Tuning a nanobody against a Bacillaceae endonuclease

The target is a putative endonuclease from Bacillaceae: MKDAKHYVYMLQCGDGTFYIGYTPDIERRLTMHEKGKGAKYTRGRGPFRLVYKKAFSTKKEAMQAEYMMKKMGRKEKKALVDGNI

The starting nanobody, numbered sequentially along its chain: QVQLVESGGGSVQPGGSLRLSCVVSGYTFSILLAGWFRQVPGKGLEWVSGILAKSSVQYYADSVKGRFTISQDNAKNTVYLQMNSLKPEDTAMYYCAALILDSRTNVWKVYWGKGTQVTVSS

Predicted complex (target, then binder):
């Protein structure tokens, strides 16, 4: 079995806000967000656009990165997207 | 192989200042963002400040806004934390962390330093 990928991702919500999360399966996770089953924060804030993702070798490393990235406010998240997309 | 080494900690009186440095070294790498965390023994890790490597956009925890300044010198792969108007509640072990692309594995990882102690007491 290949090593599973662990992703930290960022969604742009319909209201212009950003959500950061962890998943081993980006497509399944996006589907859940679109159906209102992804997270309490994202309910009712569709449509969603995946604007950033990074792969990590372990869940622990992904969660450390997620923790560090979640401290960004909206301005910082936008700067990250504009500088790296 | 990538290493983060903090320096600049020490003891100061309340109202004093310290400047922490974090040198990032190792093989070829790209830093996405870097930051400072702190920990009082027996307490959880508290985020202090961060900086986006490419844009130099800075962000801070509410408890340090106006007193602490994060900066970087990308030519030296060094991140700084200038700490002014220090208070006893700022006493903690301070850790540098960075989200880095490891060029050997092409995978992103968070790297941590070993920490530097800051003590603020009268």
């Amino acid at each position: 079995m290949k090593d599973a990928k662990h992703y930290v991702y960022m969604l742009q919500c319909g209201d212009g806000t950003f959500y950061i999360g962890y998943t081993p399966d980006i497509e399944r996770r996006l589907t859940m967000h679109e159906k209102g089953k992804g997270a309490k924060y994202t309910r009712g804030r569709g449509p969603f656009r995946l604007v950033y993702k990074k792969a990590f070798s372990t869940k622990k490393e992904a969660m450390q990165a997620e923790y560090m990235m979640k401290k960004m406010g909206r301005k910082e998240k936008k700067a990250l997207v504009d500088g790296n997309i | 192989q990538v290493q983060l080494v903090e320096s600049g900690g020490g003891s100061v009186q309340p109202g004093g200042s310290l400047r922490l440095s974090c040198v990032v070294s190792g093989y070829t790498f790209s830093i996405l963002l870097a930051g400072w965390f702190r920990q009082v023994p027996g307490k959880g890790l508290e985020w202090v400040s961060g900086i986006l490597a490419k844009s130099s956009v800075q962000y801070y925890a509410d408890s340090v806004k106006g007193r602490f300044t994060i900066s970087q010198d990308n030519a030296k792969n060094t991140v700084y934390l200038q700490m002014n108007s220090l208070k006893p509640e700022d006493t903690a072990m301070y850790y540098c962390a960075a989200l880095i692309l490891d060029s050997r594995t092409n995978v992103w990882k968070v790297y941590w330093g070993k920490g530097t102690q800051v003590t603020v007491s009268s």

Every structure and every effect on binding described here comes from computation, not experiment.

The first variant, G35F/L99F, puts aromatic rings at two binder positions. Gly35 in CDR1 only grazes the target's Met68, while Leu99 in CDR3 rests against its Phe56, Ala65 and Met69. Predicted affinity falls sharply, so the starting design remains the reference, the best design so far. The variant cannot be placed reliably on the target. Crowding is plausible, but either ring could be responsible.

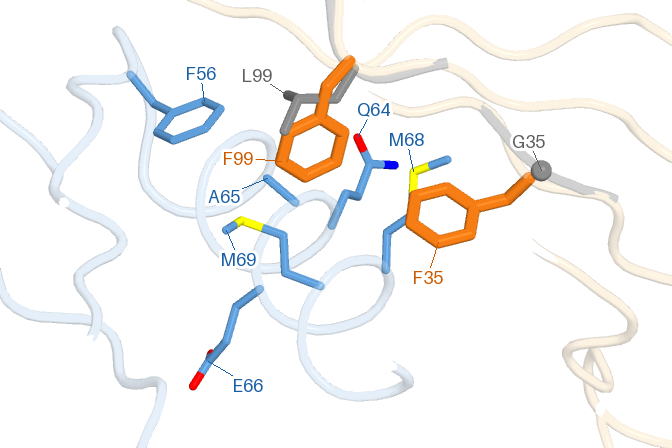
G35F/L99F is laid onto the earlier design's pose near target Phe56, Ala65, Met68 and Met69, with old side chains gray, new ones orange and target residues blue. Here and below, any dashes link polar atoms that lie close in one sampled model; only those that persist from model to model count as bonds in the text.

V57M/Y59L changes CDR2, where Val57 touches the target's Glu76 and Ala79, and Tyr59 lies across its Lys71, Met72 and Glu76. This is a poorer predicted binder. Met57 trades Ala79 for Lys75, Leu59 misses Lys71, and the binder's Leu52 loses Ala79 and Leu80. Leucine may cover this surface less well than a flat ring, though the two swaps cannot be separated.

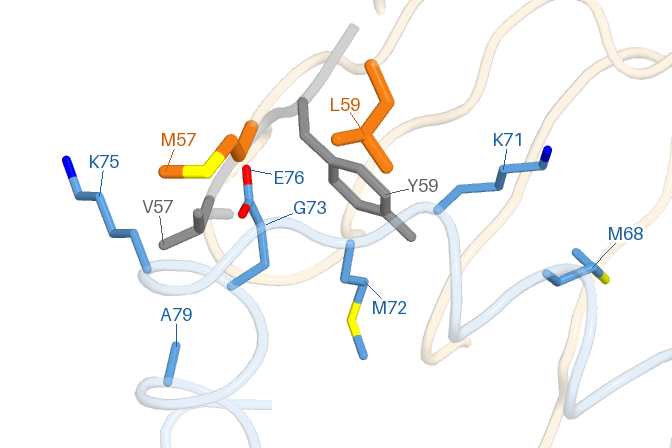
V57M/Y59L is shown with target Lys71, Met72, Lys75, Glu76 and Ala79.

In CDR3, W108L/K109R replaces a tryptophan lying against the target's Lys54 and Phe56 and a lysine that forms a salt bridge with its Glu61. The pair underperforms in silico, and its position on the target is uncertain. Arginine preserves the charge, so the loss of the broad indole ring is the likelier cause.

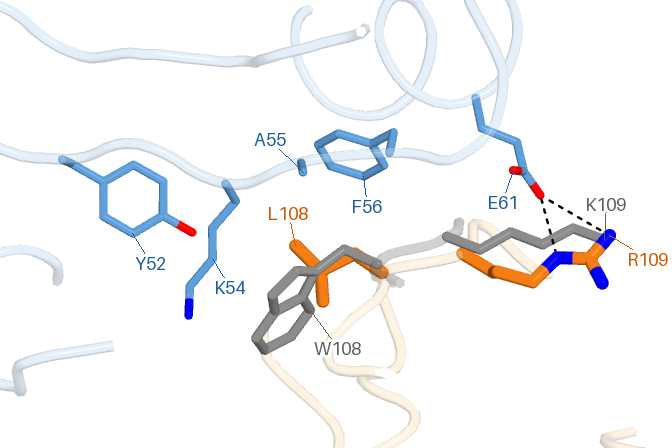
W108L/K109R appears beside target Lys54, Phe56 and Glu61.

Y59L/V107G removes the ring over the target's Lys71, Met72 and Glu76, along with a CDR3 valine that brushes its Ser57. The variant is expected to be a much weaker binder. There is no dependable structure to explain why, although glycine could loosen the loop while leucine covers less surface.

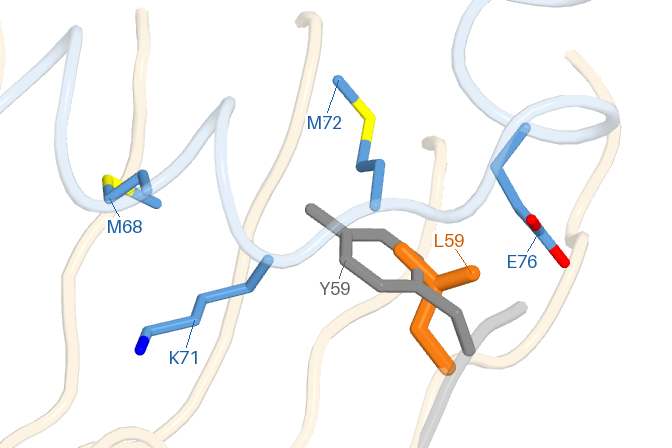
Y59L is drawn with target Met68, Lys71, Met72 and Glu76.

L52I/L99I exchanges two leucines for their isomer. The binder's Leu52 touches the target's Ala79 and Leu80, and Leu99 meets its Phe56, Ala65 and Met69. The change is expected to enhance affinity greatly, and this variant becomes the reference. Ile52 now reaches Met72, Glu76 and Leu80, while Ile99 trades Met69 for Met68. Elsewhere, the binder's Leu33 gains Met72 and Trp108 forms a backbone hydrogen bond with the target's Ser57, although the salt bridge from Lys109 is lost. Branching closer to the backbone may fit these hydrophobic patches better, but neither swap can be credited alone.

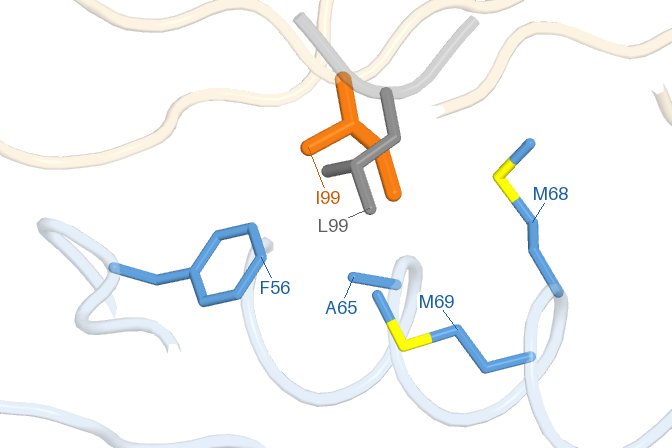
L99I is shown among target Phe56, Ala65, Met68 and Met69.

K109R now comes by itself, at a lysine that still touches the target's Glu61 but no longer forms a salt bridge. It outperforms the reference in silico and takes its place. Arg109 restores the bridge, and neighboring Val110 gains contact with the target's Phe56. The longer side chain and broad charged tip probably reach the carboxylate more easily. This also strengthens the suspicion that W108L caused the trouble in the earlier pair.

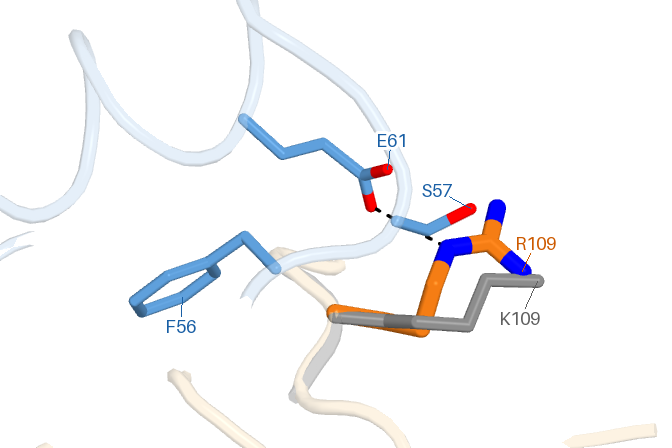
K109R appears with target Phe56, Ser57 and Glu61.

Y59F removes just a hydroxyl. In the current reference, Tyr59 hydrogen bonds to the backbone of the target's Met68 as well as covering Lys71, Met72 and Glu76. The swap is expected to reduce affinity. Phenylalanine keeps all three side chain contacts but cannot make the hydrogen bond, and the binder's Leu33 shifts from Met72 to Met69. The hydroxyl thus seems to matter in its own right.

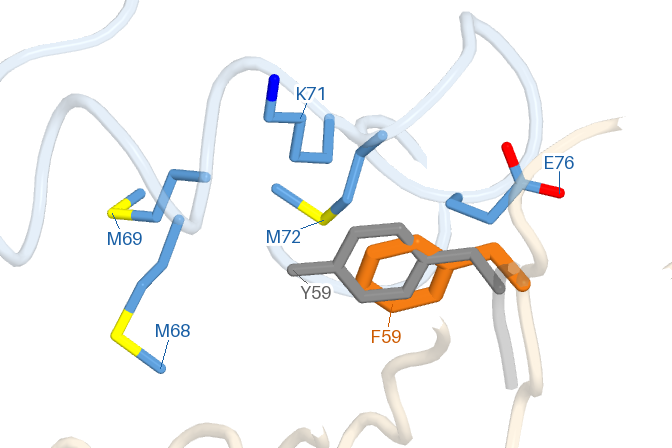
Y59F is drawn against target Met68, Lys71, Met72 and Glu76.

I52Y puts a large aromatic where the binder's isoleucine sits among the target's Met72, Glu76 and Leu80. The result is a far poorer predicted binder. The new tyrosine retains Met72 and Leu80 but loses Glu76. The binder's Leu33 also loses Met72, and its Lys54 gives up a hydrogen bond to the backbone of the target's Gly83. The ring is probably too bulky to fit without displacing its neighbors.

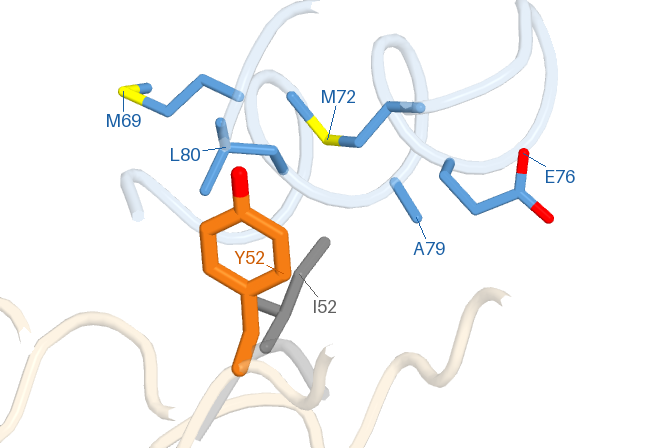
I52Y is shown near target Met72, Glu76, Ala79 and Leu80.

Y59L/R109I replaces both the tyrosine bonded to the target's Met68 backbone and the arginine paired with its Glu61. It underperforms badly in silico, with no trustworthy arrangement of the complex. Neither aliphatic side chain can make those polar interactions, so two anchors are presumably lost together.

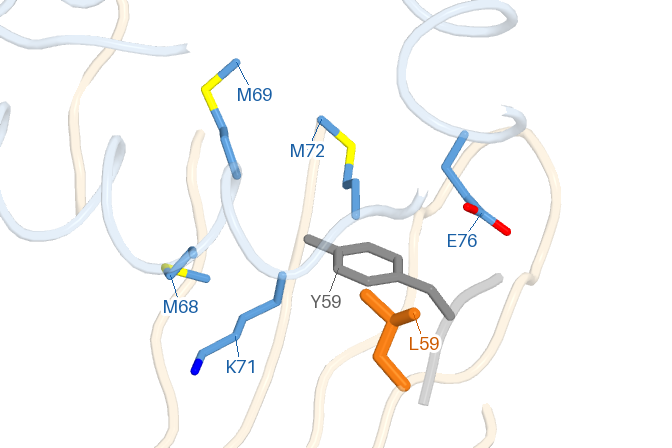
Y59L appears beside target Met68, Lys71, Met72 and Glu76.

G35S/S55V alters two binder residues with only glancing contacts, Gly35 with the target's Met68 and Ser55 with its Ala79. Predicted affinity is essentially unchanged, and the reference stays. Ser35 settles against Met68, and the binder's Val55, Leu32 and Lys54 all reach the target's terminal Ile85. Those gains may be offset by lost contacts, as Leu33 leaves Met72 and the binder's Lys54 leaves Gly83.

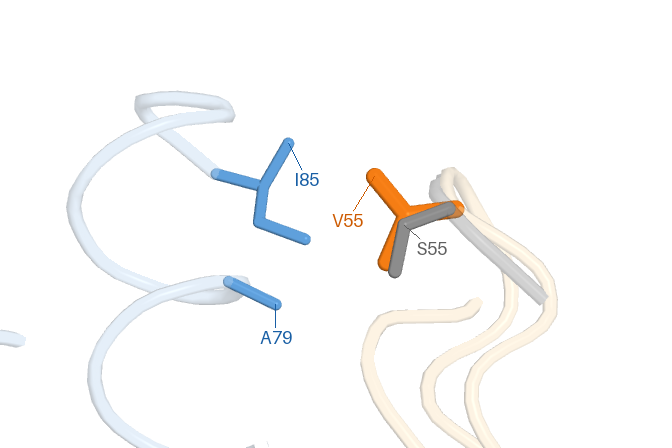
S55V is drawn with target Ala79 and Ile85.

G35L/Y59M enlarges the glycine beside the target's Met68 and substitutes a flexible chain for the tyrosine bonded to that residue's backbone. This variant is expected to be a weaker binder. Leu35 does contact Met68, but Met59 loses both the hydrogen bond and Lys71, and the binder's framework Trp112 loses the target's Gln64. Losing the tyrosine could explain the result, leaving the effect of Leu35 unclear.

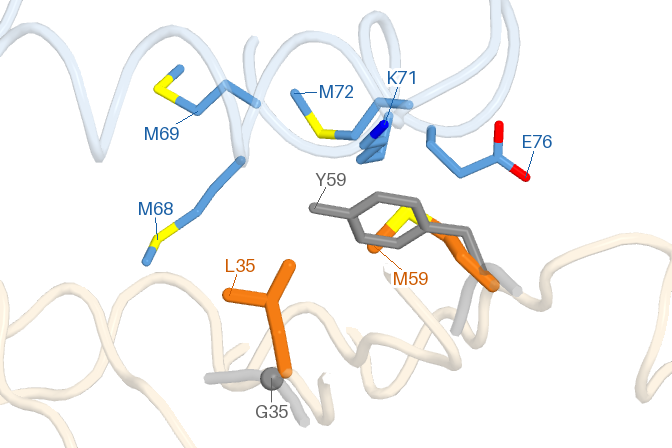
G35L/Y59M is shown with target Met68, Lys71, Met72 and Glu76.

S55V/Q58T changes the CDR2 serine at the fringe of the target's Ala79 and a glutamine that skims its Glu76. It is a better predicted binder and becomes the reference. Val55 meets the target's Ile85, as do the binder's Leu32 and Ile52, and Leu32 also gains Met69. A small hydrophobic cluster around Ile85 may be the benefit. However, S55V brought no net gain alongside G35S, and Thr58 still hardly engages Glu76, so the contacts do not settle which swap matters.

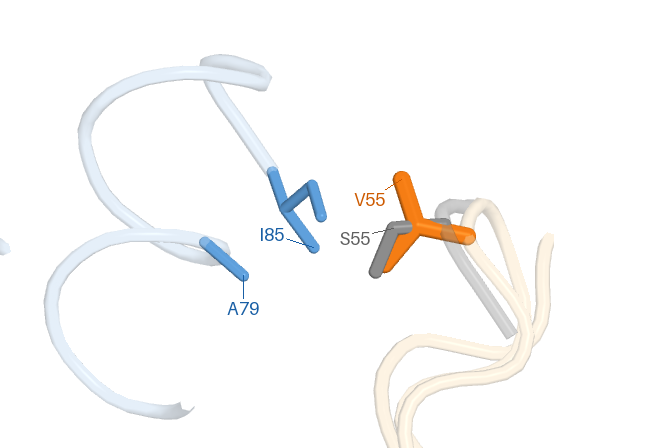
S55V appears next to target Ala79 and Ile85.

In CDR1, L32V/A34V shortens a leucine touching the target's Lys54, Met69 and Ile85, and enlarges an alanine just within reach of its Met68. The pair is expected to reduce affinity. Val32 keeps only a faint contact with Ile85, and Val34 gains nothing. The binder's Ile52 also loses Ile85, and Ile99 loses Phe56. Valine may be too short to span the site that Leu32 fills.

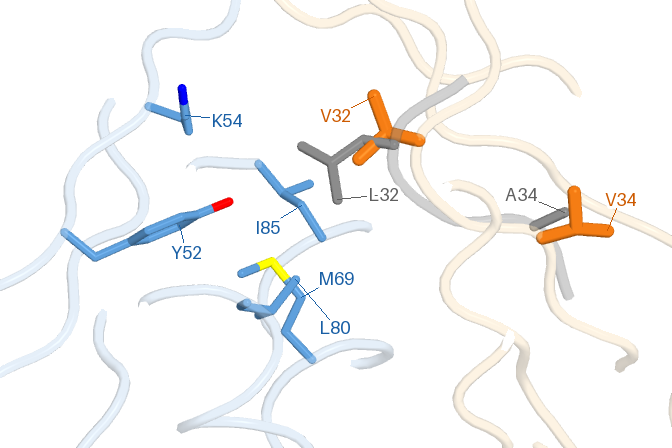
L32V/A34V is drawn near target Lys54, Met69 and Ile85.

L32D/G35L puts a charge in place of that same leucine and again enlarges the glycine next to the target's Met68. It underperforms in silico. Asp32 hydrogen bonds to the target's Tyr52 and still touches its Lys54, but abandons Met69 and Ile85. Leu35 contacts Met68, while the binder's Leu33 loses both Met68 and Met72. The new polar bond may not repay the lost hydrophobic contact, or Leu35 may crowd its neighbors.

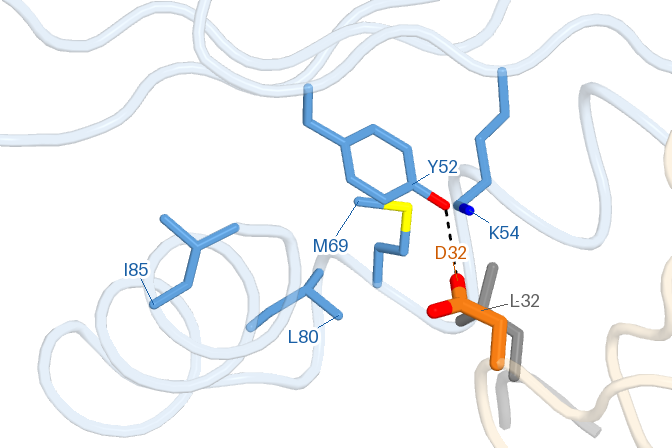
L32D is shown with target Tyr52, Lys54, Met69 and Ile85.

V57S makes a small polar residue of the binder's valine, which now touches only the target's Glu76. The variant performs about the same in silico, and the reference is kept. Serine makes only marginal contact with Glu76 and nothing else shifts, suggesting that this position contributes little.

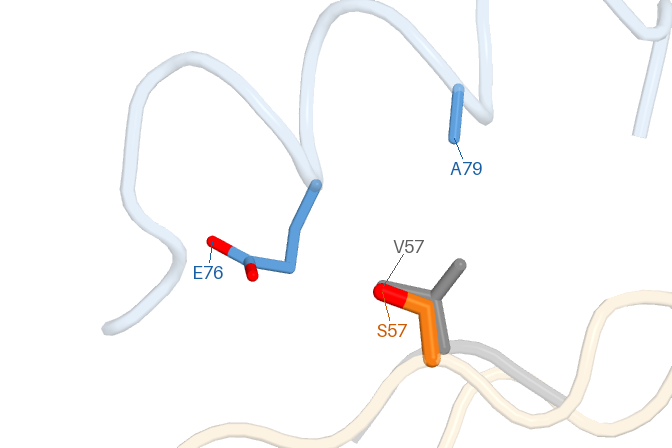
V57S appears beside target Glu76 and Ala79.

Y59W offers a larger ring in place of the tyrosine that covers the target's Lys71, Met72 and Glu76 and bonds to its Met68 backbone. It is a poorer predicted binder. Tryptophan preserves the three side chain contacts but not the hydrogen bond, and the binder's Leu33 slips from Met68 and Met72 to Met69. As with phenylalanine, an aromatic face apparently cannot make up for the missing hydroxyl.

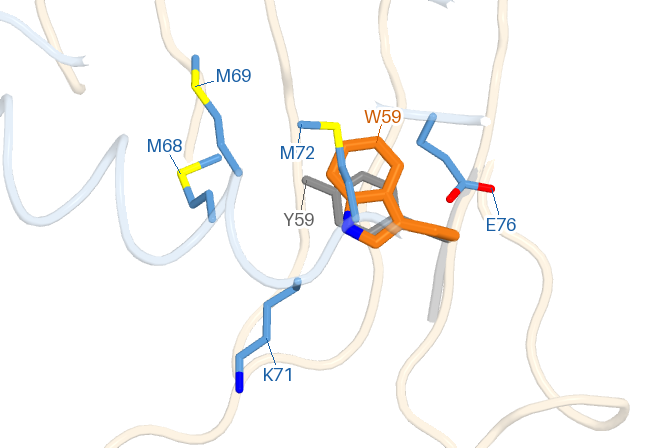
Y59W is drawn against target Met68, Lys71, Met72 and Glu76.

The best design overall carries L52I, S55V, Q58T, L99I and K109R. It is expected to be a much stronger binder than the starting nanobody, and its interface is modelled with confidence.

Its sequence is: QVQLVESGGGSVQPGGSLRLSCVVSGYTFSILLAGWFRQVPGKGLEWVSGIIAKVSVTYYADSVKGRFTISQDNAKNTVYLQMNSLKPEDTAMYYCAAIILDSRTNVWRVYWGKGTQVTVSS

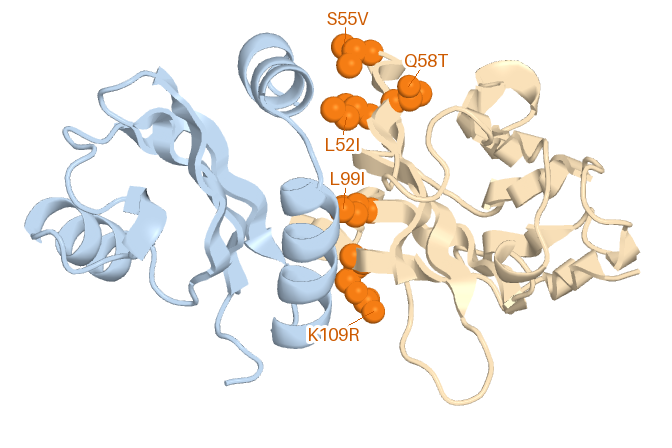
The whole final complex shows the target in pale blue and the binder in pale orange, with side chains that differ from the start as orange spheres.

For this target, the predictions favor medium-sized aliphatic side chains on the hydrophobic surface around its Phe56, Met68, Met69, Met72, Leu80 and Ile85. In the binder, that means isoleucine at 52 and 99, leucine at 32 and possibly valine at 55, though most of this evidence comes from paired swaps. Leu33 and the framework's Phe37, Trp47 and Trp112 also contact the target, but were never varied.

The clearest preferences are for binder Tyr59, whose hydroxyl reaches the target's Met68 backbone, and Arg109, which pairs with its Glu61. Trp108 also appears worth keeping against the target's Lys54 and Phe56, whereas binder position 57 tolerates serine. The predictions argue against replacing Tyr59 or putting a bulky ring at 52 and, less certainly, against large side chains at 35 or a shorter or charged one at 32.